The target is bacterial SsrA-binding protein.

Target sequence: MAKEKGTHVIARNRKARHDYHIEATVEAGIVLQGTEVKSLRMGRASLVDGFASISRGEIWLEGVHIPEYTQGTWTNHAARRKRKLLMHRAEIDKLAAKGRETGYTLVPLSLYFKDGRAKAEIALAKGKKEYDKRHALRERQDRREAERAMSLRRAR

Starting minibinder: QEDDEDELEYHASQMKNLIRQMRNEIQDMISSGASPEDIAQTIQRYMQRLRRLLRRFLRALRRQQ

This is the structural model for those sequences.
């Protein structure tokens, strides 16, 4: 895999990278129909409305638009069907636990082919406004404590 | 079952997070002068996501009954 053709990006979710702080990413396989694979090879996918959800120990990609390509034309019938993601159970469990925490969501950042197989990059993400507000507050507190510690050393 | 309760909590948290994200995005769009049509389209996309999450929540709730 890594030393041969590498990665062919199909689609990116530029809006998600703008709107979220990305805490972690996980690579997942995607269960596709043959007509969808052909569309992905032609670069036809939209992630902007995509999210991942976890139910009964499985993780699903929802809201992603992949049109069907048949008879030399594109159709949108079932283009937004939910699709099963293939990911180790331990990773699914960790994402589920984080998904129960305030502010976290699961979003697709990219779709790509890796060694001929379709993959999705799934992010554990937090809205930038919530992230920036909490980080700014914590950074002010950390800075104040560091300044106090340095002041005490100087006074010695 | 406790698995079903965890699923309800998960979907409820995700719906709450999605509503917060929608509010933040709409505020940004208004601040940057986005058209009413663009704002309505954005709301509609969030509402589609919310309907999917609500469906999952209700399905899990029925399993507990």
């Amino acid at each position: 895999m890594a030393k041969e053709k590498g990665t062919h990006v199909i689609a990116r979710n530029r809006k998600a990278r703008h709107d979220y702080h990305i805490e972690a990413t996980v690579e997942a396989g995607i269960v596709l129909q043959g007509t969808e694979v052909k569309s992905l090879r032609m670069g036809r996918a939209s992630l902007v409305d995509g999210f991942a959800s976890i139910s009964r120990g499985e993780i699903w990609l929802e809201g992603v638009h992949i049109p069907e390509y048949t008879q030399g034309t594109w159709t949108n019938h079932a283009a937004r069907r939910k699709r099963k993601l293939l990911m180790h159970r331990a990773e699914i469990d960790k994402l589920a636990a984080k998904g129960r925490e305030t502010g976290y969501t699961l979003v697709p950042l990219s779709l790509y082919f890796k060694d001929g197989r379709a993959k999705a990059e799934i992010a554990l993400a937090k809205g930038k406004k919530e992230y920036d507000k909490r980080h700014a507050l914590r950074e002010r507190q950390d800075r104040r404590e560091a300044e106090r510690a340095m002041s005490l050393r100087r006074a010695r | 079952q406790e698995d079903d309760e965890d699923e309800l909590e998960y979907h409820a948290s995700q719906m709450k997070n999605l509503i917060r994200q929608m509010r933040n995005e709409i505020q940004d769009m208004i601040s940057s002068g986005a058209s009413p049509e663009d704002i309505a389209q954005t709301i509609q996309r969030y509402m589609q996501r919310l309907r999917r999450l609500l469906r999952r929540f209700l399905r899990a709730l029925r399993r507990q009954q």

Every structure here is modeled, and every effect on binding is a prediction drawn from those models rather than a measurement.

What happens with Y10L+R20N, two swaps in the binder's first helix?

Prediction: This mutant is expected to bind worse. The binder's Y10 rests against target I54, A96, G99 and R100, while its R20 forms a salt bridge with target E130. Leucine removes the aromatic ring, asparagine removes the charge, and the mutant cannot be placed reliably on the target. Either swap could be responsible. The starting sequence remains the working design, the best so far and the one each new mutant is made from and compared with.

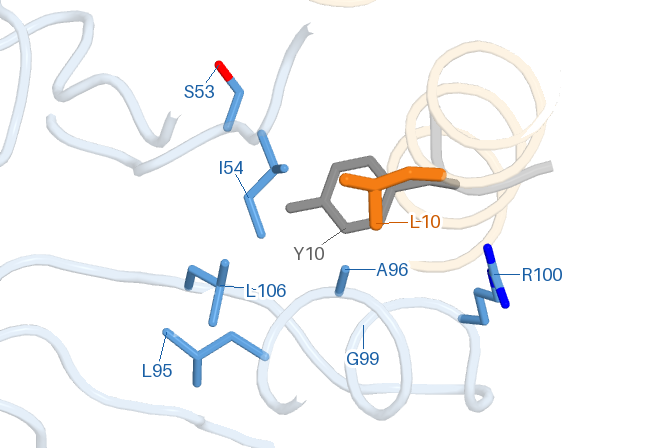
Y10L, with the old side chain in gray, the new one in orange, and target residues including I54, A96, G99 and R100 in blue. In every panel, a dashed line is a polar contact in that particular model; the text follows the consensus of the predictions, so the two can differ.

How about E25L+R45L, which replaces a charged residue on each helix with leucine?

Prediction: Worse binding is predicted. Binder E25 pairs with target K15, though it also lies near the like-charged D19, and binder R45 pairs with target D49. Leucine can sustain neither salt bridge, which may explain why no convincing complex emerges.

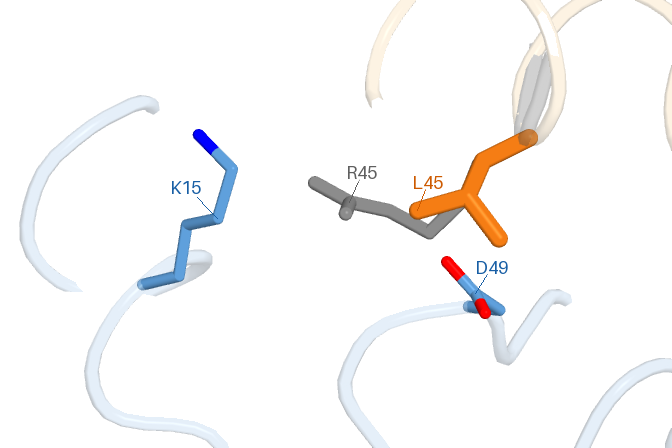
R45L, overlaid on the earlier design's pose, with target K15 and D49.

What does Q27E do in the first helix?

Prediction: Modeled binding stays about the same. Glutamine only grazes target K129, and glutamate does no more despite its complementary charge. Nearby, binder N24 loses a hydrogen bond to target E130. The swap is not kept.

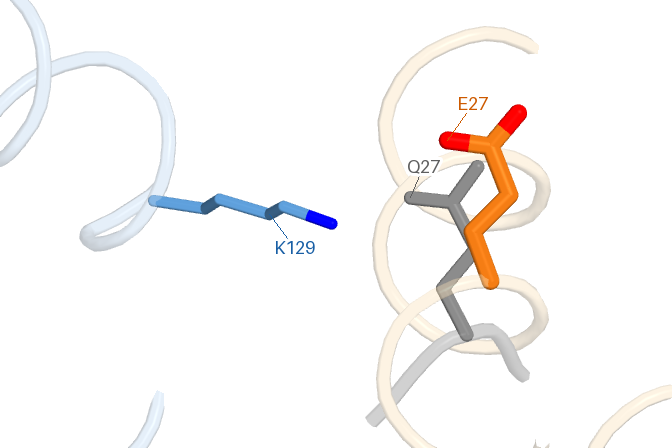
Q27E beside target K129.

What about R45L alone, in the second helix?

Prediction: It is expected to bind worse, and its position on the target becomes uncertain. With binder E25 untouched, the loss traces to position 45. The likely reason is that arginine's long, positive side chain complements target D49 in a way leucine cannot.

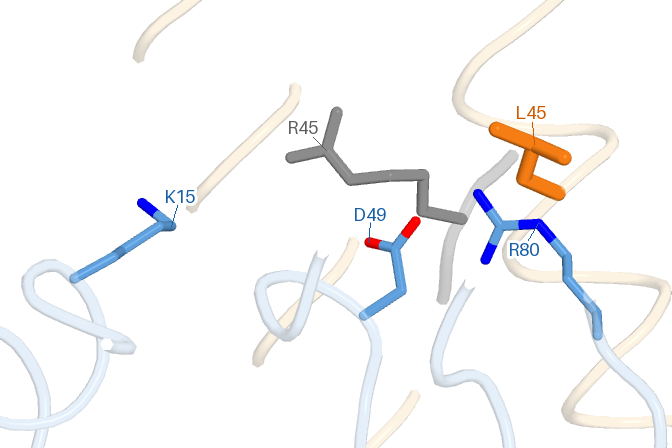
R45L with target K15, D49 and R80.

How does Y10N+R49N fare, with a new asparagine on each helix?

Prediction: The pair is predicted to bind worse. Binder Y10 covers the patch around target I54, and binder R49 lies against target F51. Short, polar asparagine is probably a poor substitute for that packing, but the mutant has no dependable bound structure, and the two effects cannot be separated.

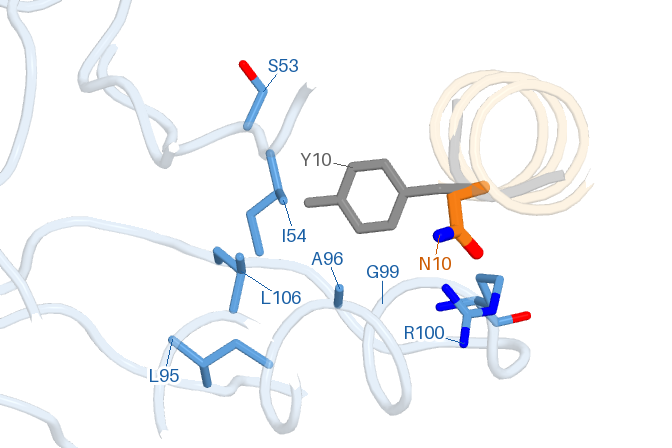
Y10N, overlaid on the earlier design's pose, near target I54, A96, G99 and R100.

What comes of R52K, exchanging one positive residue for another in the second helix?

Prediction: Computed binding gets worse. Binder R52 leans on target F51, forms a salt bridge with E62 and hydrogen-bonds to the backbone of R80. With lysine, the model settles on no clear placement. Charge alone seems insufficient, perhaps because arginine's flat guanidinium group can donate hydrogen bonds in several directions.

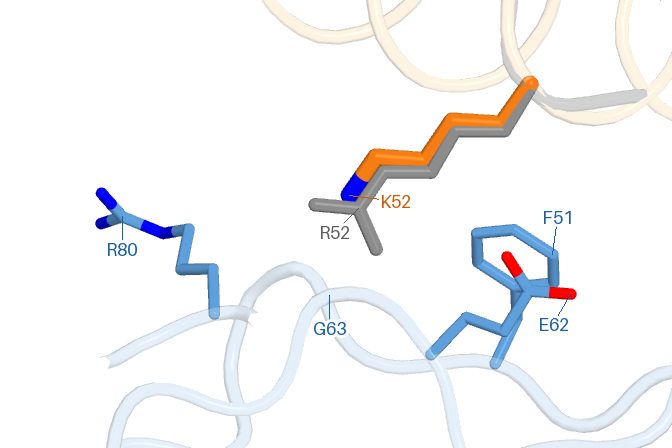
R52K among target F51, E62, G63 and R80.

And R56H, one turn farther along that helix?

Prediction: This mutant is predicted to bind far better, and it becomes the working design. The binder's arginine hydrogen-bonds to target S53, touches W60 and pairs with E62, but it also brings a positive charge close to target K82. Histidine hydrogen-bonds to both S53 and E62 and sits against E62. Being shorter and mostly neutral, it plausibly satisfies these polar partners while avoiding repulsion from K82, a trade that appears to outweigh the lost salt bridge.

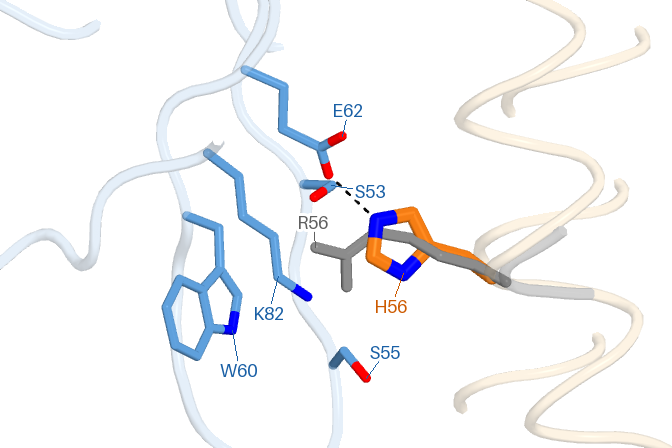
Binder swap R56H with target S53, W60, E62 and K82.

What is the effect of S13I, in the first helix?

Prediction: Little changes in expected binding. Binder S13 hydrogen-bonds to the target backbone at G99, R100 and E101. Isoleucine gives up those bonds but stays against R100, and binder Q21 loses its hydrogen bond to target Y20. Added nonpolar surface may offset the losses, though the contacts do not establish that. Serine stays.

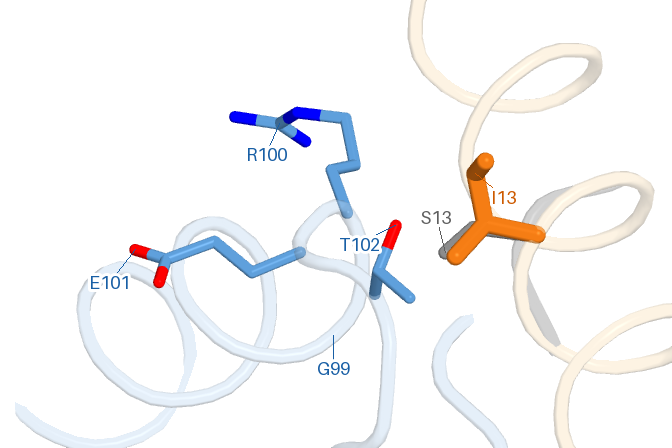
S13I alongside target G99, R100, E101 and T102.

What happens with Y10I?

Prediction: Far worse binding is expected. Tyrosine's fit against target I54, A96, G99 and R100 gives way to a complex too uncertain to interpret. Isoleucine is hydrophobic, so that property alone is apparently not enough. Its branch right next to the backbone may be the wrong shape for this patch.

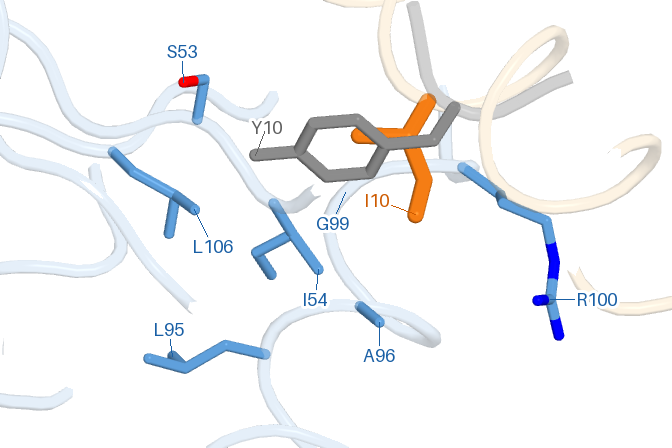
Y10I near target I54, A96, G99 and R100.

How does the neighboring swap E9M play out?

Prediction: The mutant is predicted to bind far worse. Binder E9 lies against target R100 without forming a salt bridge, and the methionine version finds no reliable docking arrangement. That modest original contact does not explain so large a drop.

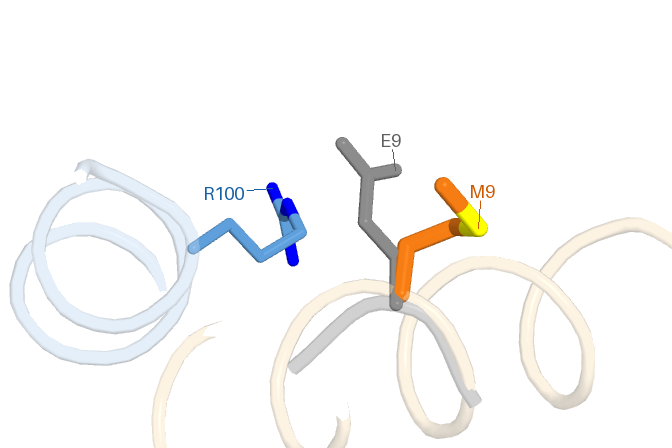
E9M, overlaid on the earlier design's pose, with target R100.

What about E9I at the same position?

Prediction: Binding is computed to be about the same. Isoleucine keeps the contact with target R100, while binder S13 loses its hydrogen bond to the target's G99 backbone. A negative charge is evidently not required at position 9, so charge loss alone cannot account for the methionine result. The working design keeps E9.

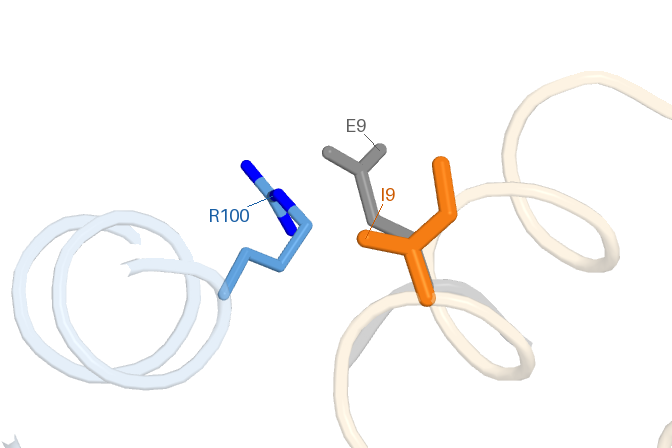
E9I beside target R100.

What does R52Q do, putting a neutral amide in the second helix?

Prediction: Modeled binding is far worse. Glutamine only brushes target F51 and E62, losing arginine's salt bridge to E62 and its hydrogen bond to the R80 backbone. Binder H56 also loses its bond to target S53. Together with the lysine mutant, this suggests that the site needs arginine's combination of reach, charge and hydrogen-bonding geometry.

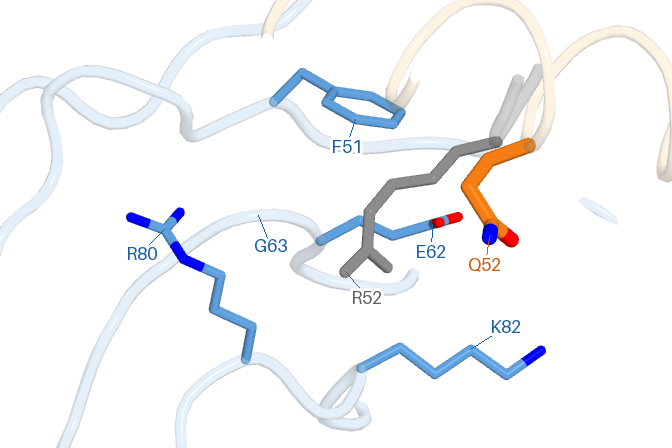
R52Q with target F51, E62, R80 and K82.

How does N24S+Q27E fare, toward the end of the first helix?

Prediction: The pair is expected to bind better, and both swaps enter the working design. Binder N24 rests against target K129, whereas the smaller serine hardly reaches it, and binder E27 now forms a salt bridge with that lysine. Since Q27E alone made no such bridge in the starting design, serine may be making room for it, though neither swap is isolated in this background.

Elsewhere, binder N17 gains a hydrogen bond to the target's E101 backbone. Binder H11 and Q21 lose theirs to the target's I54 backbone and Y20, respectively, and binder R20 loses its packing against target E130.

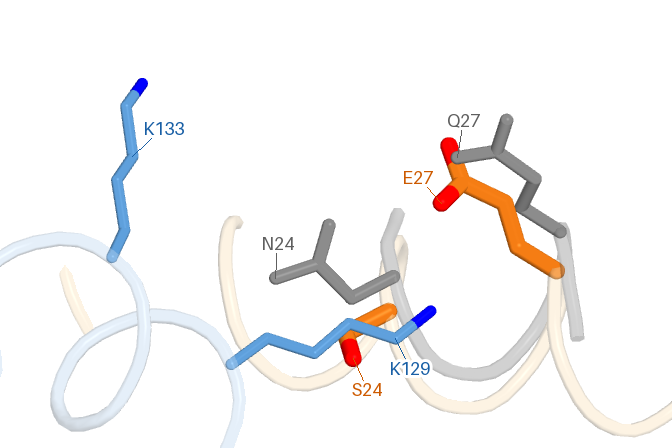
N24S+Q27E with target K129 and K133.

What happens when Y10L is made by itself?

Prediction: Better binding is predicted, and leucine is carried forward. It touches the same target residues as tyrosine, I54, A96, G99 and R100, while binder Q14 loses a hydrogen bond to target T105. These contacts do not explain the gain. Leucine favors helices and branches farther from the backbone than isoleucine, so it may fit more comfortably. The result casts suspicion on R20N in the earlier Y10L+R20N mutant, although the rest of the binder has changed since then.

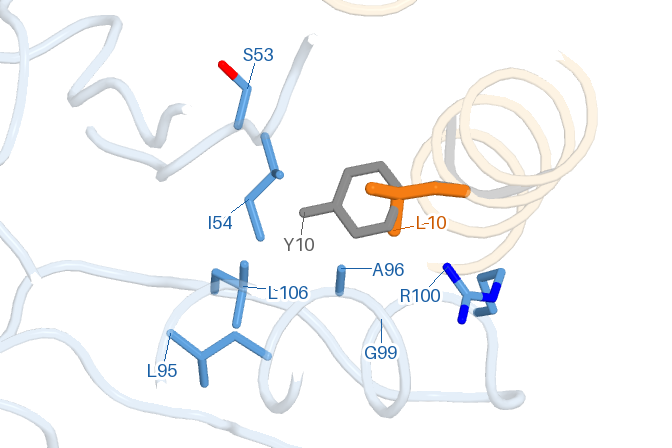
Y10L among target I54, A96, G99 and R100.

What about D3E, near the binder's N terminus?

Prediction: Expected binding is essentially unchanged. Neither aspartate nor the longer glutamate makes lasting contact with the target, and the charge is the same, so there is little for the swap to alter. D3 stays.

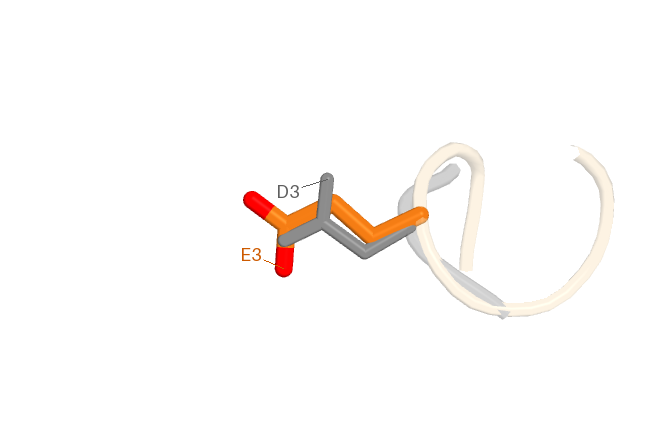
D3E, with no target residue close enough to be drawn.

What comes of L10H?

Prediction: This mutant is predicted to bind far worse. Leucine sits against the patch around target I54 and A96, while histidine leaves the binder without a trustworthy placement. Its polar ring probably suits this largely nonpolar spot less well than either leucine or tyrosine's larger, more hydrophobic ring.

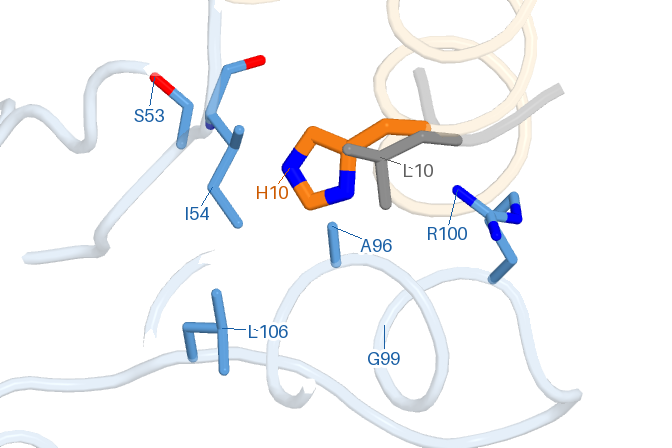
L10H near target I54, A96, G99 and R100.

How does E9D fare, shortening the side chain while keeping its charge?

Prediction: It is expected to bind about as well as the working design, and is not adopted. Aspartate still touches target R100. Binder N17 picks up contact with target T102, while binder S13 loses its bond to the target's G99 backbone. Position 9 thus accepts quite different side chains, leaving methionine an unexplained exception.

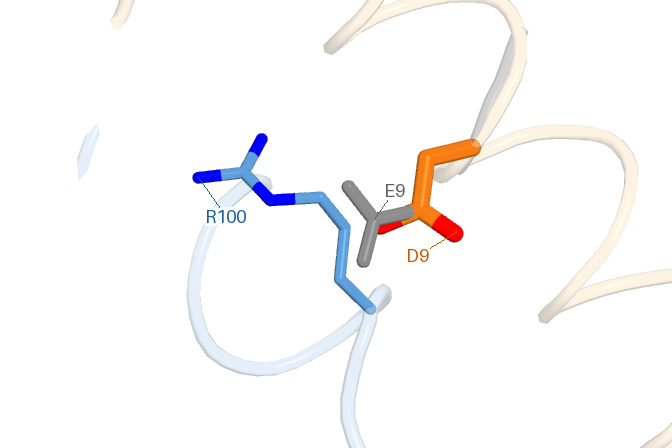
E9D beside target R100.

What is the effect of E7K+L53F, one swap on each helix?

Prediction: Computed binding is far worse. Binder E7 hydrogen-bonds to target S55 and the backbone of target R56, while binder L53 rests against target F51. Lysine reverses the charge and cannot accept hydrogen bonds as glutamate does, and phenylalanine may crowd F51. With no credible model of the complex and neither swap tested alone, both explanations remain open.

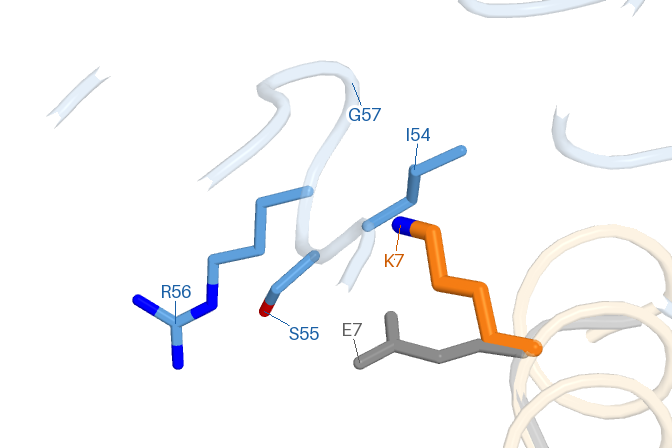
E7K with target I54, S55, R56 and G57.

What happens with L18M+R49K, also split between the helices?

Prediction: The mutant is predicted to bind better, and both swaps are kept. Neither leucine nor methionine at binder position 18 engages the target consistently. At position 49, lysine retains arginine's packing against target D49 and F51 but drops the hydrogen bond that arginine makes to the V48 backbone in the working design. Binder N17 gains contact with target T102. Methionine might adjust its neighbor's position, or lysine might fit better, but neither can be given the credit alone.

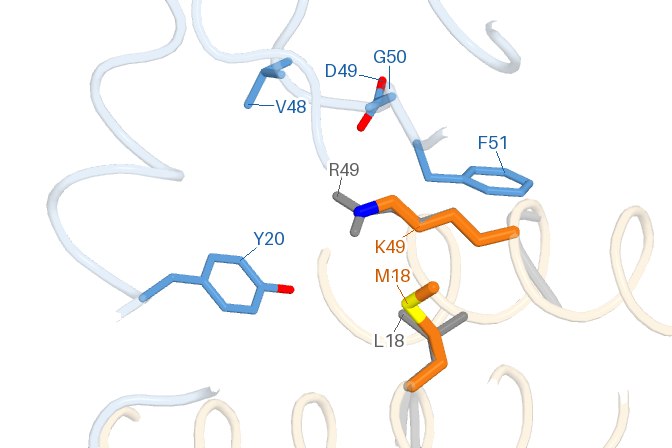
L18M+R49K with target Y20, V48, D49 and F51.

The best design carries Y10L+L18M+N24S+Q27E+R49K+R56H. It is predicted to bind far better than the starting minibinder, and its interface is modeled with confidence.

Final sequence: QEDDEDELELHASQMKNMIRQMRSEIEDMISSGASPEDIAQTIQRYMQKLRRLLRHFLRALRRQQ

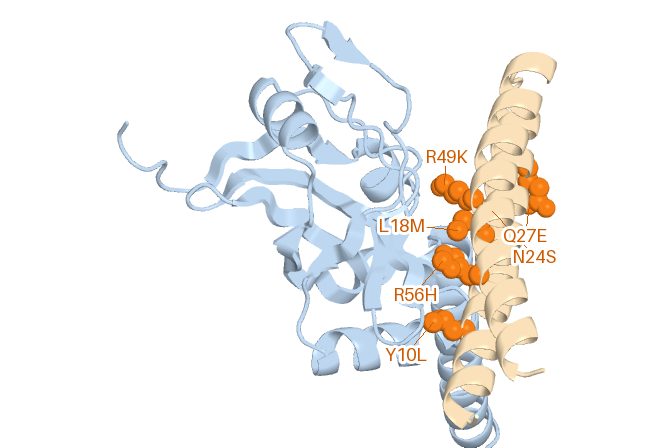
The final complex, with the target in pale blue, the binder in pale orange and the side chains that differ from the start as orange spheres.

On the first helix, the predictions favor leucine at binder position 10, set against target I54, A96, G99 and R100. Tyrosine is workable there, while isoleucine and histidine are strongly disfavored. Around it, the final model uses polar side chains: binder E7 bonds to target S55 and R56, and binder S13, Q14 and N17 bond to the target backbone between G99 and Y104, although position 13 also tolerates isoleucine. Farther along, charges pair up, with binder R20 facing target E130, E25 facing K15, and E27 and D28 facing K129. E27 is favored in combination with a small serine at 24. Position 9 offers no predicted gain, and methionine is best avoided there.

On the second helix, the predictions favor arginine at 45 for target D49, and arginine specifically at 52 for target F51, E62 and the R80 backbone. Binder K49, favored together with M18, joins L53 in covering target F51. Position 56 does better with histidine, which can hydrogen-bond to target S53 and E62 while staying mostly neutral. The choices to avoid on this helix are leucine at 45, lysine or glutamine at 52, and a long, positive arginine at 56 beside the target's K82.